A proline sits in a loop just past the end of a helix, with charged and greasy side chains on either side of it. This patch belongs to our target, a SnoaL-like domain-containing protein from Allokutzneria, and the binder facing it is an antibody Fv.

Target: MAAEKKNFTVEVWADFWKDPLAATGGETVLADDIVGHWPGDPEPVRGLRDYTARIQRLLTEMPTLRLELLSHATSGDAVFLHYVARGTGVDGPFETQGMDRLTLRDGLVVENLIRYDEAVFTRALGRS

Starting binder: VH: QVQLQQSRAELARPGASVKMSCKASGYSFTGSIMQWVKQRPGQALEWIGYILPEDGFIKNNQKFKDKATLTADKSSSTAYMQLSSLTSDDSAVYYCARRRGRTIYWGQGTTLTVSS VL: DIVLTQSPAILSVTPGDSVSLSCRASQSVRELLHWYQQRSHESPRLLITYANERASGIPSRFSGNGSGTDFTLNINSVETEDFGMYFCQQFDLNQHTFGGGTKLEIK

The two are predicted to dock like this:
């Protein structure tokens, strides 16, 4: 049965990314019609199934990936999250900074605009 | 060359424990999970669990959570699996495997025979 | 728990035939599905990852399709080295599950 939805908080985001492999119930703060905008993608990712699949693929390929929240701000229905991403790539440890702009509707995330330096992840995966 | 070299075949008695190893060479030991897989003769592959050597995080198949203990030693690039309270059902070939790029490297397997 | 059911259990064919092997999941695994080949006395060999992406060095006669619950491995024009066992594996981060296998044997 589907898990009951819960209101998004910055703490939920931070707790998930501190240890994503151990996380449970992370999709309970996401709307079923969520839209994700990844850097370099010509089209957004639409719907909870495909959105969570994209996150799971990232963690499958980079299971060491952790995001540490550096700062955040709220403006209306938007939550801006500034973070550092760290992991271990093919040539050793890496880190880079990124930003998510979340849009909330009735306490659930309906949109995520994601911006980070895509080249750092490409190099870490050995896909130069 | 990327290799996963597994320890030699084991012969054990019921009730004993064994610890087998999987040594990685030719690329970074950290950065991806190491999974462990069981295969009894003529049977399907059975997932035991995985470990992330970077921090020791483990996911187990529930069936094996009290049977198999997974560890890793980053300094020697070696993952370990200890099997406890052995029975004849534990007689099998055990594999380690991990992803690199668009392939998965498999160890050669360690055969465990449990007999009285 | 996620169960993968492979069918048929045994598939008898003549070299040159084209075949399809089925893997059905008890719940959606999205595209997180591997296909492996295992010859007698050998370690498994990855053929397909993410349901339809050929692994490095795998001949083009192997292809995969499907998503969600229904997955197919296609082998166009079976060669003599292709006989052996074929397994699917779903690789969700919370559990990895194997199917029971399909034996591809010479008719």
């Amino acid at each position: 049965m589907a898990a009951e939805k819960k209101n998004f908080t910055v703490e939920v985001w931070a707790d998930f990314w501190k240890d994503p492999l151990a996380a449970t119930g992370g999709e309970t703060v996401l709307a079923d019609d969520i839209v994700g905008h990844w850097p370099g993608d010509p089209e957004p990712v639409r719907g909870l199934r495909d959105y969570t699949a994209r996150i799971q693929r990232l963690l499958t390929e980079m299971p060491t990936l952790r995001l540490e929240l550096l700062s955040h701000a709220t403006s209306g229905d938007a939550v801006f999250l500034h973070y550092v991403a760290r992991g271990t790539g093919v040539d050793g440890p890496f880190e880079t900074q990124g930003m998510d702009r979340l849009t909330l509707r009735d306490g659930l995330v309906v949109e995520n605009l994601i911006r980070y330096d895509e080249a750092v992840f490409t190099r870490a995966l050995g896909r130069s | 060359q990327v290799q996963l070299q597994q320890s030699r075949a084991e012969l054990a008695r019921p009730g004993a424990s064994v610890k087998m190893s999987c040594k990685a060479s030719g690329y970074s030991f950290t950065g991806s999970i190491m999974q462990w897989v069981k295969q009894r003769p003529g049977q399907a592959l059975e997932w035991i669990g995985y470990i992330l050597p970077e921090d020791g995080f483990i996911k187990n198949n529930q069936k094996f959570k009290d049977k198999a203990t997974l560890t890793a030693d980053k300094s020697s690039s070696t993952a370990y699996m200890q099997l406890s309270s052995l029975t004849s059902d534990d007689s099998a070939v055990y594999y380690c495997a991990r992803r690199r790029g668009r392939t998965i490297y498999w160890g050669q397997g360690t055969t465990l025979t449990v007999s009285s | 728990d996620i169960v993968l059911t492979q069918s048929p259990a045994i598939l008898s064919v003549t070299p040159g035939d084209s075949v399809s092997l089925s893997c059905r999941a008890s719940q959606s695994v999205r595209e997180l599905l591997h296909w492996y080949q295992q010859r007698s006395h050998e370690s498994p060999r990855l053929l397909i990852t993410y349901a339809n992406e050929r692994a490095s060095g795998i001949p083009s006669r192997f292809s995969g399709n499907g998503s969600g619950t229904d997955f197919t491995l296609n082998i166009n024009s079976v060669e003599t080295e292709d006989f052996g066992m074929y397994f699917c594996q779903q690789f969700d981060l919370n559990q990895h599950t194997f199917g029971g296998g399909t034996k591809l044997e010479i008719k």

All structures and outcomes here are computed, and none has been checked by experiment. Numbering runs sequentially along each chain, with antibody residues marked heavy or light. Each step mutates the current lead, the best design so far, and is compared with it.

## Step 1: Heavy 28 and 101

Does heavy p.Ser28Ile + p.Gly101Ala weaken or strengthen the association with the target?

Prediction: Strengthens it, and both mutations carry forward. Heavy Ser28 has no lasting contact, while isoleucine reaches target Val90 and Asp91. Heavy 101 makes no consistent contact before or after. The added nonpolar packing is a plausible cause, though the two mutations are not tested apart.

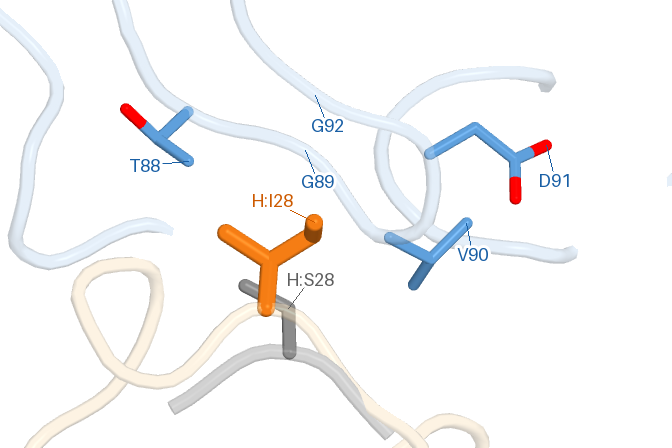
Heavy p.Ser28Ile beside target Val90 and Asp91, with the old side chain gray, the new one orange and target residues blue. Here and below, any dashes link polar atoms that lie close in one sampled model; a bond that most other predictions lack is treated as absent in the text.

## Step 2: Heavy 31 and light 92

Suppose heavy p.Gly31Ala + light p.Asp92Asn were present. Would this be a poorer binder?

Prediction: No, about as good as before, so the lead stays. Alanine's methyl turns a glancing contact with target Thr88 into real packing. Meanwhile, light 92 gives up its hydrogen bond to target Gln56, and light Leu32 slips off the same residue. Gain and loss may cancel.

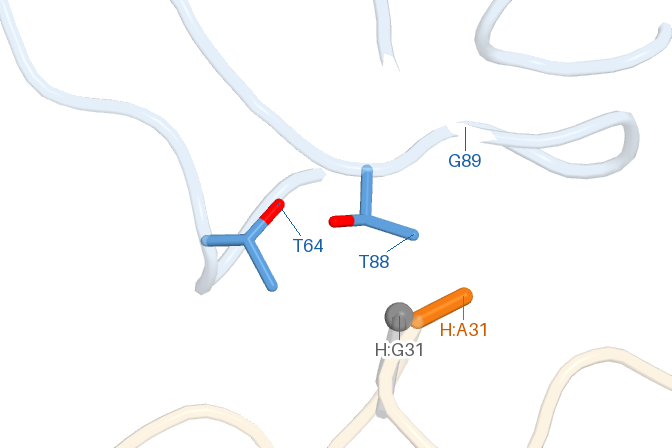
Heavy p.Gly31Ala near target Thr64 and Thr88.

## Step 3: Heavy 52 and light 92

What's the binding verdict on heavy p.Leu52Glu + light p.Asp92Gly?

Prediction: Unfavorable, with much weaker binding. No reliable pose emerges, so only the old contacts can guide us. Heavy Leu52 lies against target Pro63 and Thr64, where a carboxylate would probably be costly to bury. Glycine at light 92 also lacks the side chain that can hydrogen-bond to target Gln56.

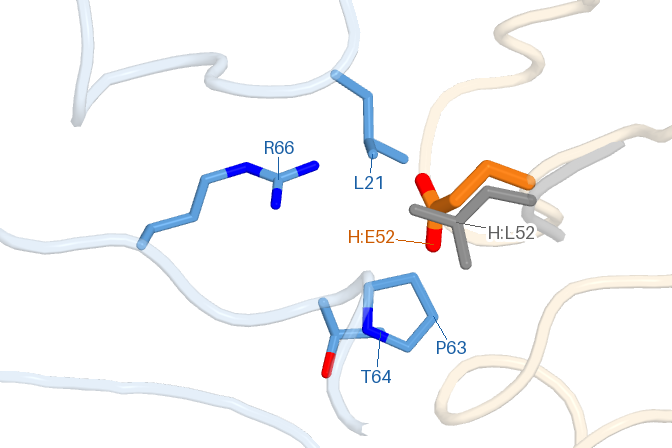
Heavy p.Leu52Glu laid onto the earlier pose, near target Pro63 and Thr64.

## Step 4: Heavy 54 and 59

Does heavy p.Glu54Gln + p.Lys59Arg strengthen or weaken the complex?

Prediction: Does neither, and the lead is unchanged. Glutamine keeps glutamate's packing on target Thr64 and its hydrogen bond to Thr88, suggesting that the charge is dispensable. Heavy Arg59 hydrogen-bonds to the backbone of target Leu21, which lysine only grazes, but the pair brings no net gain.

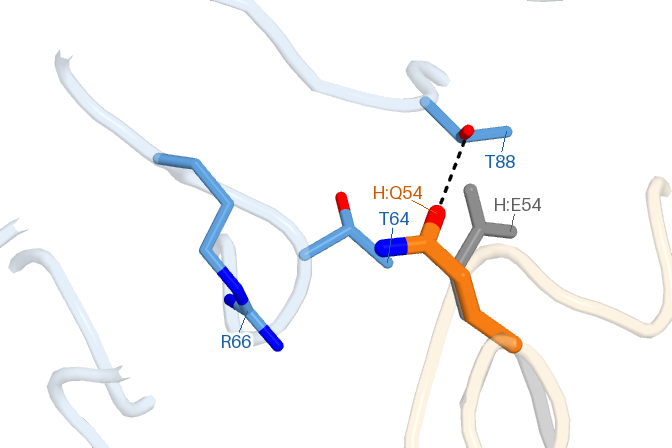
Heavy p.Glu54Gln beside target Thr64, Arg66 and Thr88.

## Step 5: Heavy 101 and light 50

Does heavy p.Ala101Leu + light p.Tyr50Arg weaken or strengthen the association?

Prediction: Weakens it greatly. Light Tyr50 rests on target Arg57 and Glu61 and hydrogen-bonds to the glutamate. Arginine keeps none of this, and heavy Leu101 finds no stable partner. The pose shifts, parting heavy Glu54 from target Thr88 and light Arg30 from target Ala53. Losing the ring is a likely contributor, though the bulkier leucine may matter too.

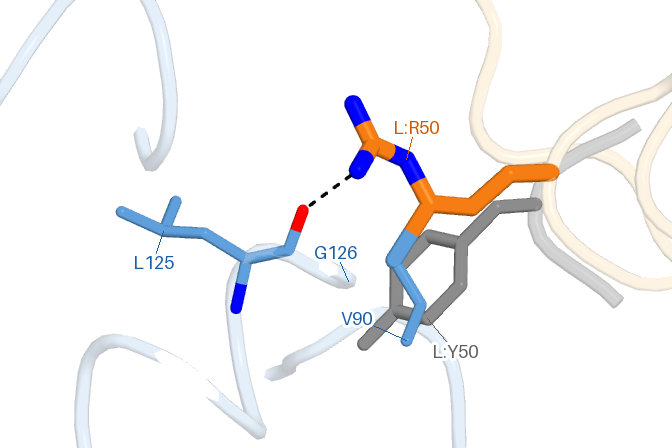
Light p.Tyr50Arg, with the old binder laid onto the new pose, near target Val90, Leu125 and Gly126.

## Step 6: Heavy 54 and 100, light 93

Suppose we add heavy p.Glu54Ser + heavy p.Arg100Tyr + light p.Leu93Arg. Would binding be poorer?

Prediction: Yes, far poorer, with no dependable pose. In the lead, light Leu93 nestles against target Leu21, Gln56 and Leu59, a largely greasy spot that seems ill suited to arginine. Serine at heavy 54 may be too short to reach target Thr88, and heavy 100 trades away the arginine lying on target Val90. Any of the three could contribute.

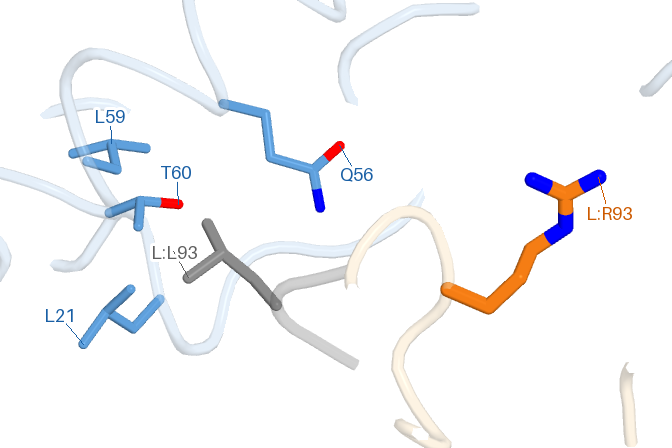
Light p.Leu93Arg laid onto the earlier pose, among target Leu21, Gln56, Leu59 and Thr60.

## Step 7: Heavy 100 and 102

What's the verdict on heavy p.Arg100Gly + p.Arg102Leu?

Prediction: Favorable, with stronger binding, and this becomes the current lead. The contacts don't explain it: heavy 100 loses its packing on target Val90, and heavy 102 has no steady partner either way. Shedding two positive charges may help at a site that carries arginines of its own, including target Arg57 and Arg127.

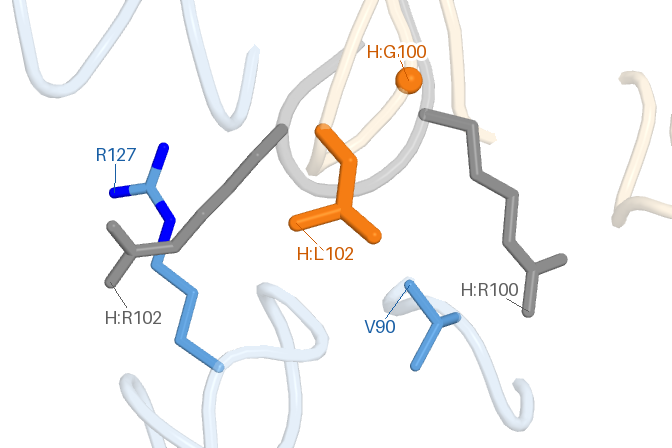
Heavy p.Arg100Gly + p.Arg102Leu with target Val90 and Arg127.

## Step 8: Heavy 31 and light 94

Does heavy p.Gly31Ala + light p.Asn94Gln strengthen or weaken the complex?

Prediction: Does neither, so neither mutation is kept. Heavy Ala31 again settles on target Thr88. Light Asn94 only brushes target Leu21, and the longer glutamine merely brushes Ala23 as well. These small additions seem too little to matter here.

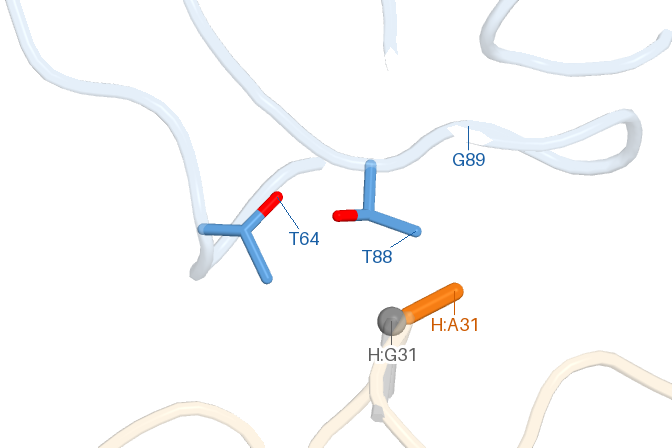
Heavy p.Gly31Ala next to target Thr64, Thr88 and Gly89.

## Step 9: Light 50 and 92

Does light p.Tyr50Asn + p.Asp92Pro weaken or strengthen the association?

Prediction: Weakens it sharply, leaving no trustworthy pose. Asparagine lacks the reach and broad face that tyrosine offers target Arg57 and Glu61. Proline cannot replace aspartate's side-chain hydrogen bond to target Gln56, and it may also distort light CDR3.

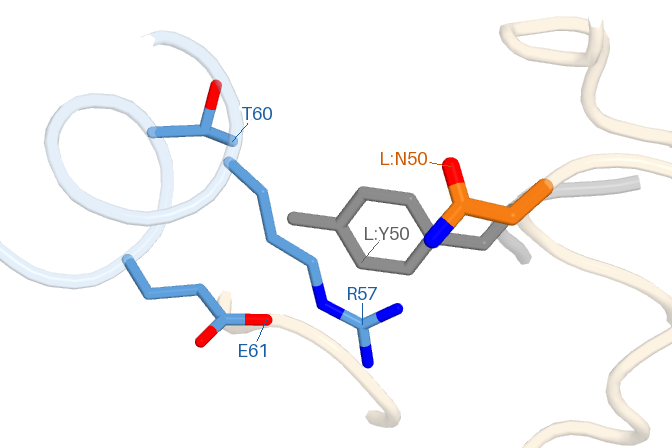
Light p.Tyr50Asn laid onto the earlier pose, near target Arg57, Thr60 and Glu61.

## Step 10: Light 30 and 50

Suppose light p.Arg30Phe + p.Tyr50Asn were present. Would the binder be worse off?

Prediction: Yes, it binds more weakly. Light Phe30 keeps arginine's packing on target Arg49 and Ala53 but drops the hydrogen bond to Thr52. Light Asn50 hardly reaches target Arg57 and loses Glu61. Heavy Leu52 picks up target Leu21, while light Leu32 leaves target Gln56. All three variants lacking light Tyr50 fare worse, which points to the tyrosine without isolating it.

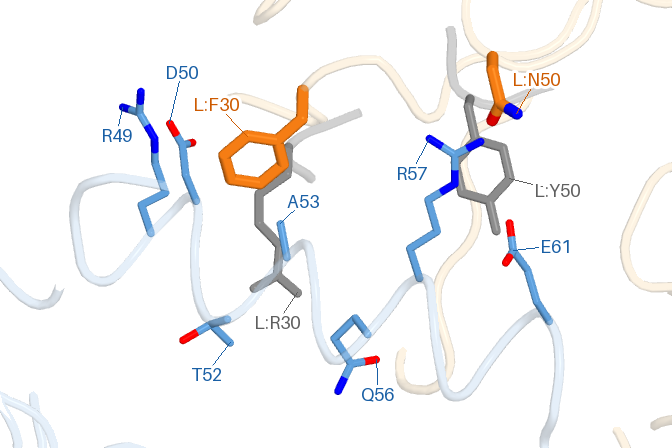
Light p.Arg30Phe + p.Tyr50Asn along target Arg49, Thr52, Ala53, Arg57 and Glu61.

## Step 11: Heavy 33 and light 93

What's the binding verdict on heavy p.Ile33Tyr + light p.Leu93Thr?

Prediction: Unfavorable, with far weaker binding in a different pose. Heavy Ile33 sits on target Pro63, whereas tyrosine ends up at Asp41 and Pro42. Light Thr93 holds none of leucine's contacts with target Leu21, Gln56 and Leu59. One replacement may be too bulky, the other too small and polar.

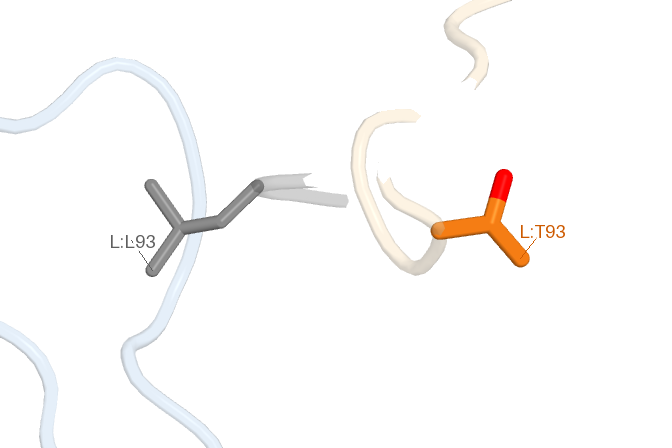
Light p.Leu93Thr, with the old binder laid onto the new pose and no target residue close enough to draw.

## Step 12: Heavy 31 and 52

Does heavy p.Gly31Ile + p.Leu52Glu strengthen or weaken the complex?

Prediction: Weakens it severely, and no convincing pose forms. Heavy Gly31 skims target Pro63, Thr64 and Thr88, a space that takes alanine but may not fit isoleucine. Glutamate at heavy 52 accompanies a large drop for the second time, consistent with target Pro63 preferring a nonpolar neighbor.

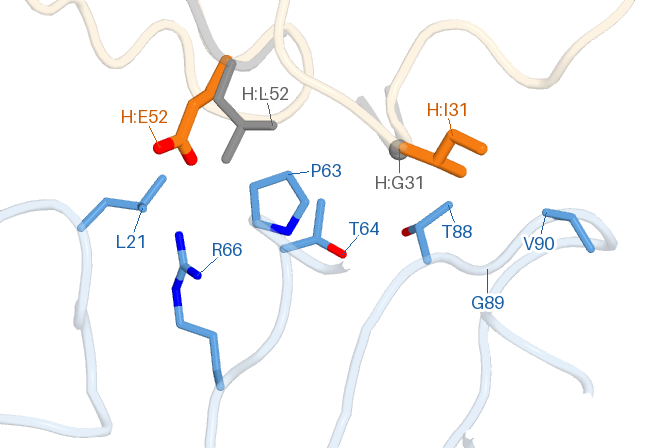
Heavy p.Gly31Ile + p.Leu52Glu laid onto the earlier pose, around target Pro63, Thr64 and Thr88.

## Step 13: Heavy 57 and light 32

Does heavy p.Phe57Ala + light p.Leu32Val weaken or strengthen the association?

Prediction: Weakens it by a wide margin. Heavy 57 no longer covers target Leu21 and Ala22, and light 32 falls away from target Gln56. Light Arg30 also loses its hold on target Thr52 and Ala53. Both mutations shrink a nonpolar side chain, probably leaving gaps in the interface.

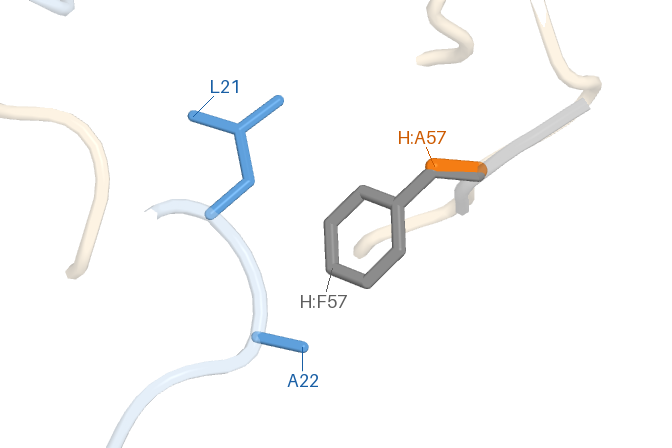
Heavy p.Phe57Ala beside target Leu21 and Ala22.

## Step 14: Heavy 31 and 33, light 30

Suppose we add heavy p.Gly31Ala + heavy p.Ile33Leu + light p.Arg30Thr. Would this be a poorer binder?

Prediction: No, a better one, and it takes the lead. Heavy Ala31 meets target Thr88, and heavy Leu33 stays on Pro63. Light Thr30 still packs against target Arg49 and Ala53, despite losing the hydrogen bond to Thr52. New contacts join heavy Leu52 to target Leu21, light Ser28 to Arg49, and light Leu32 to Ala53. Removing a long, positive side chain beside target Arg49 may allow a closer fit, but the credit belongs to the trio.

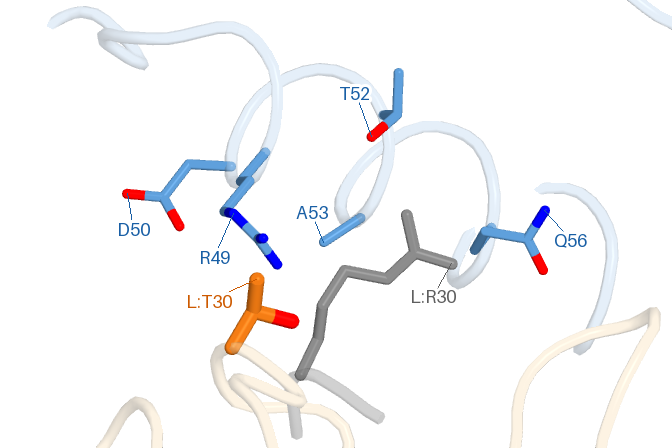
Light p.Arg30Thr near target Arg49, Thr52 and Ala53.

## What the target wants

The best design combines steps 1, 7 and 14. It is predicted to bind far better than the start, with a confidently modelled interface.

Final binder: VH: QVQLQQSRAELARPGASVKMSCKASGYIFTASLMQWVKQRPGQALEWIGYILPEDGFIKNNQKFKDKATLTADKSSSTAYMQLSSLTSDDSAVYYCARRGALTIYWGQGTTLTVSS VL: DIVLTQSPAILSVTPGDSVSLSCRASQSVTELLHWYQQRSHESPRLLITYANERASGIPSRFSGNGSGTDFTLNINSVETEDFGMYFCQQFDLNQHTFGGGTKLEIK

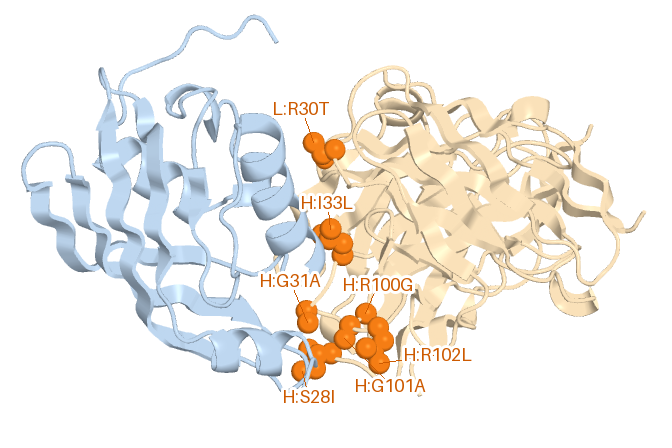
The final complex, target pale blue and binder pale orange, with side chains that differ from the start as orange spheres.

The predictions favor nonpolar cover over the target's greasy spots: heavy Leu33 and Leu52 on Pro63, heavy Phe57 on Leu21 and Ala22, and light Leu93 against Leu21 and Leu59. At the edge, they favor heavy Ile28 by target Asp91 and a small residue at heavy 31 by Thr88.

Along the target's helix, they favor light Tyr50 spanning Arg57 and Glu61, a compact residue at light 30, leucine at light 32, and aspartate or asparagine at light 92 beside Gln56. Heavy 54 accepts glutamate or glutamine. The salt bridges from heavy Asp55 to target Arg66 and light Glu53 to target Arg57 persist, though neither is tested.

The changes to avoid appear to be charges at heavy 52 or light 93, bulk at heavy 31 or 33, and trimming the large packing residues. Fewer arginines at light 30 and heavy 100 and 102 also go with stronger predicted binding. Since every step bundles mutations, each of these preferences remains an inference.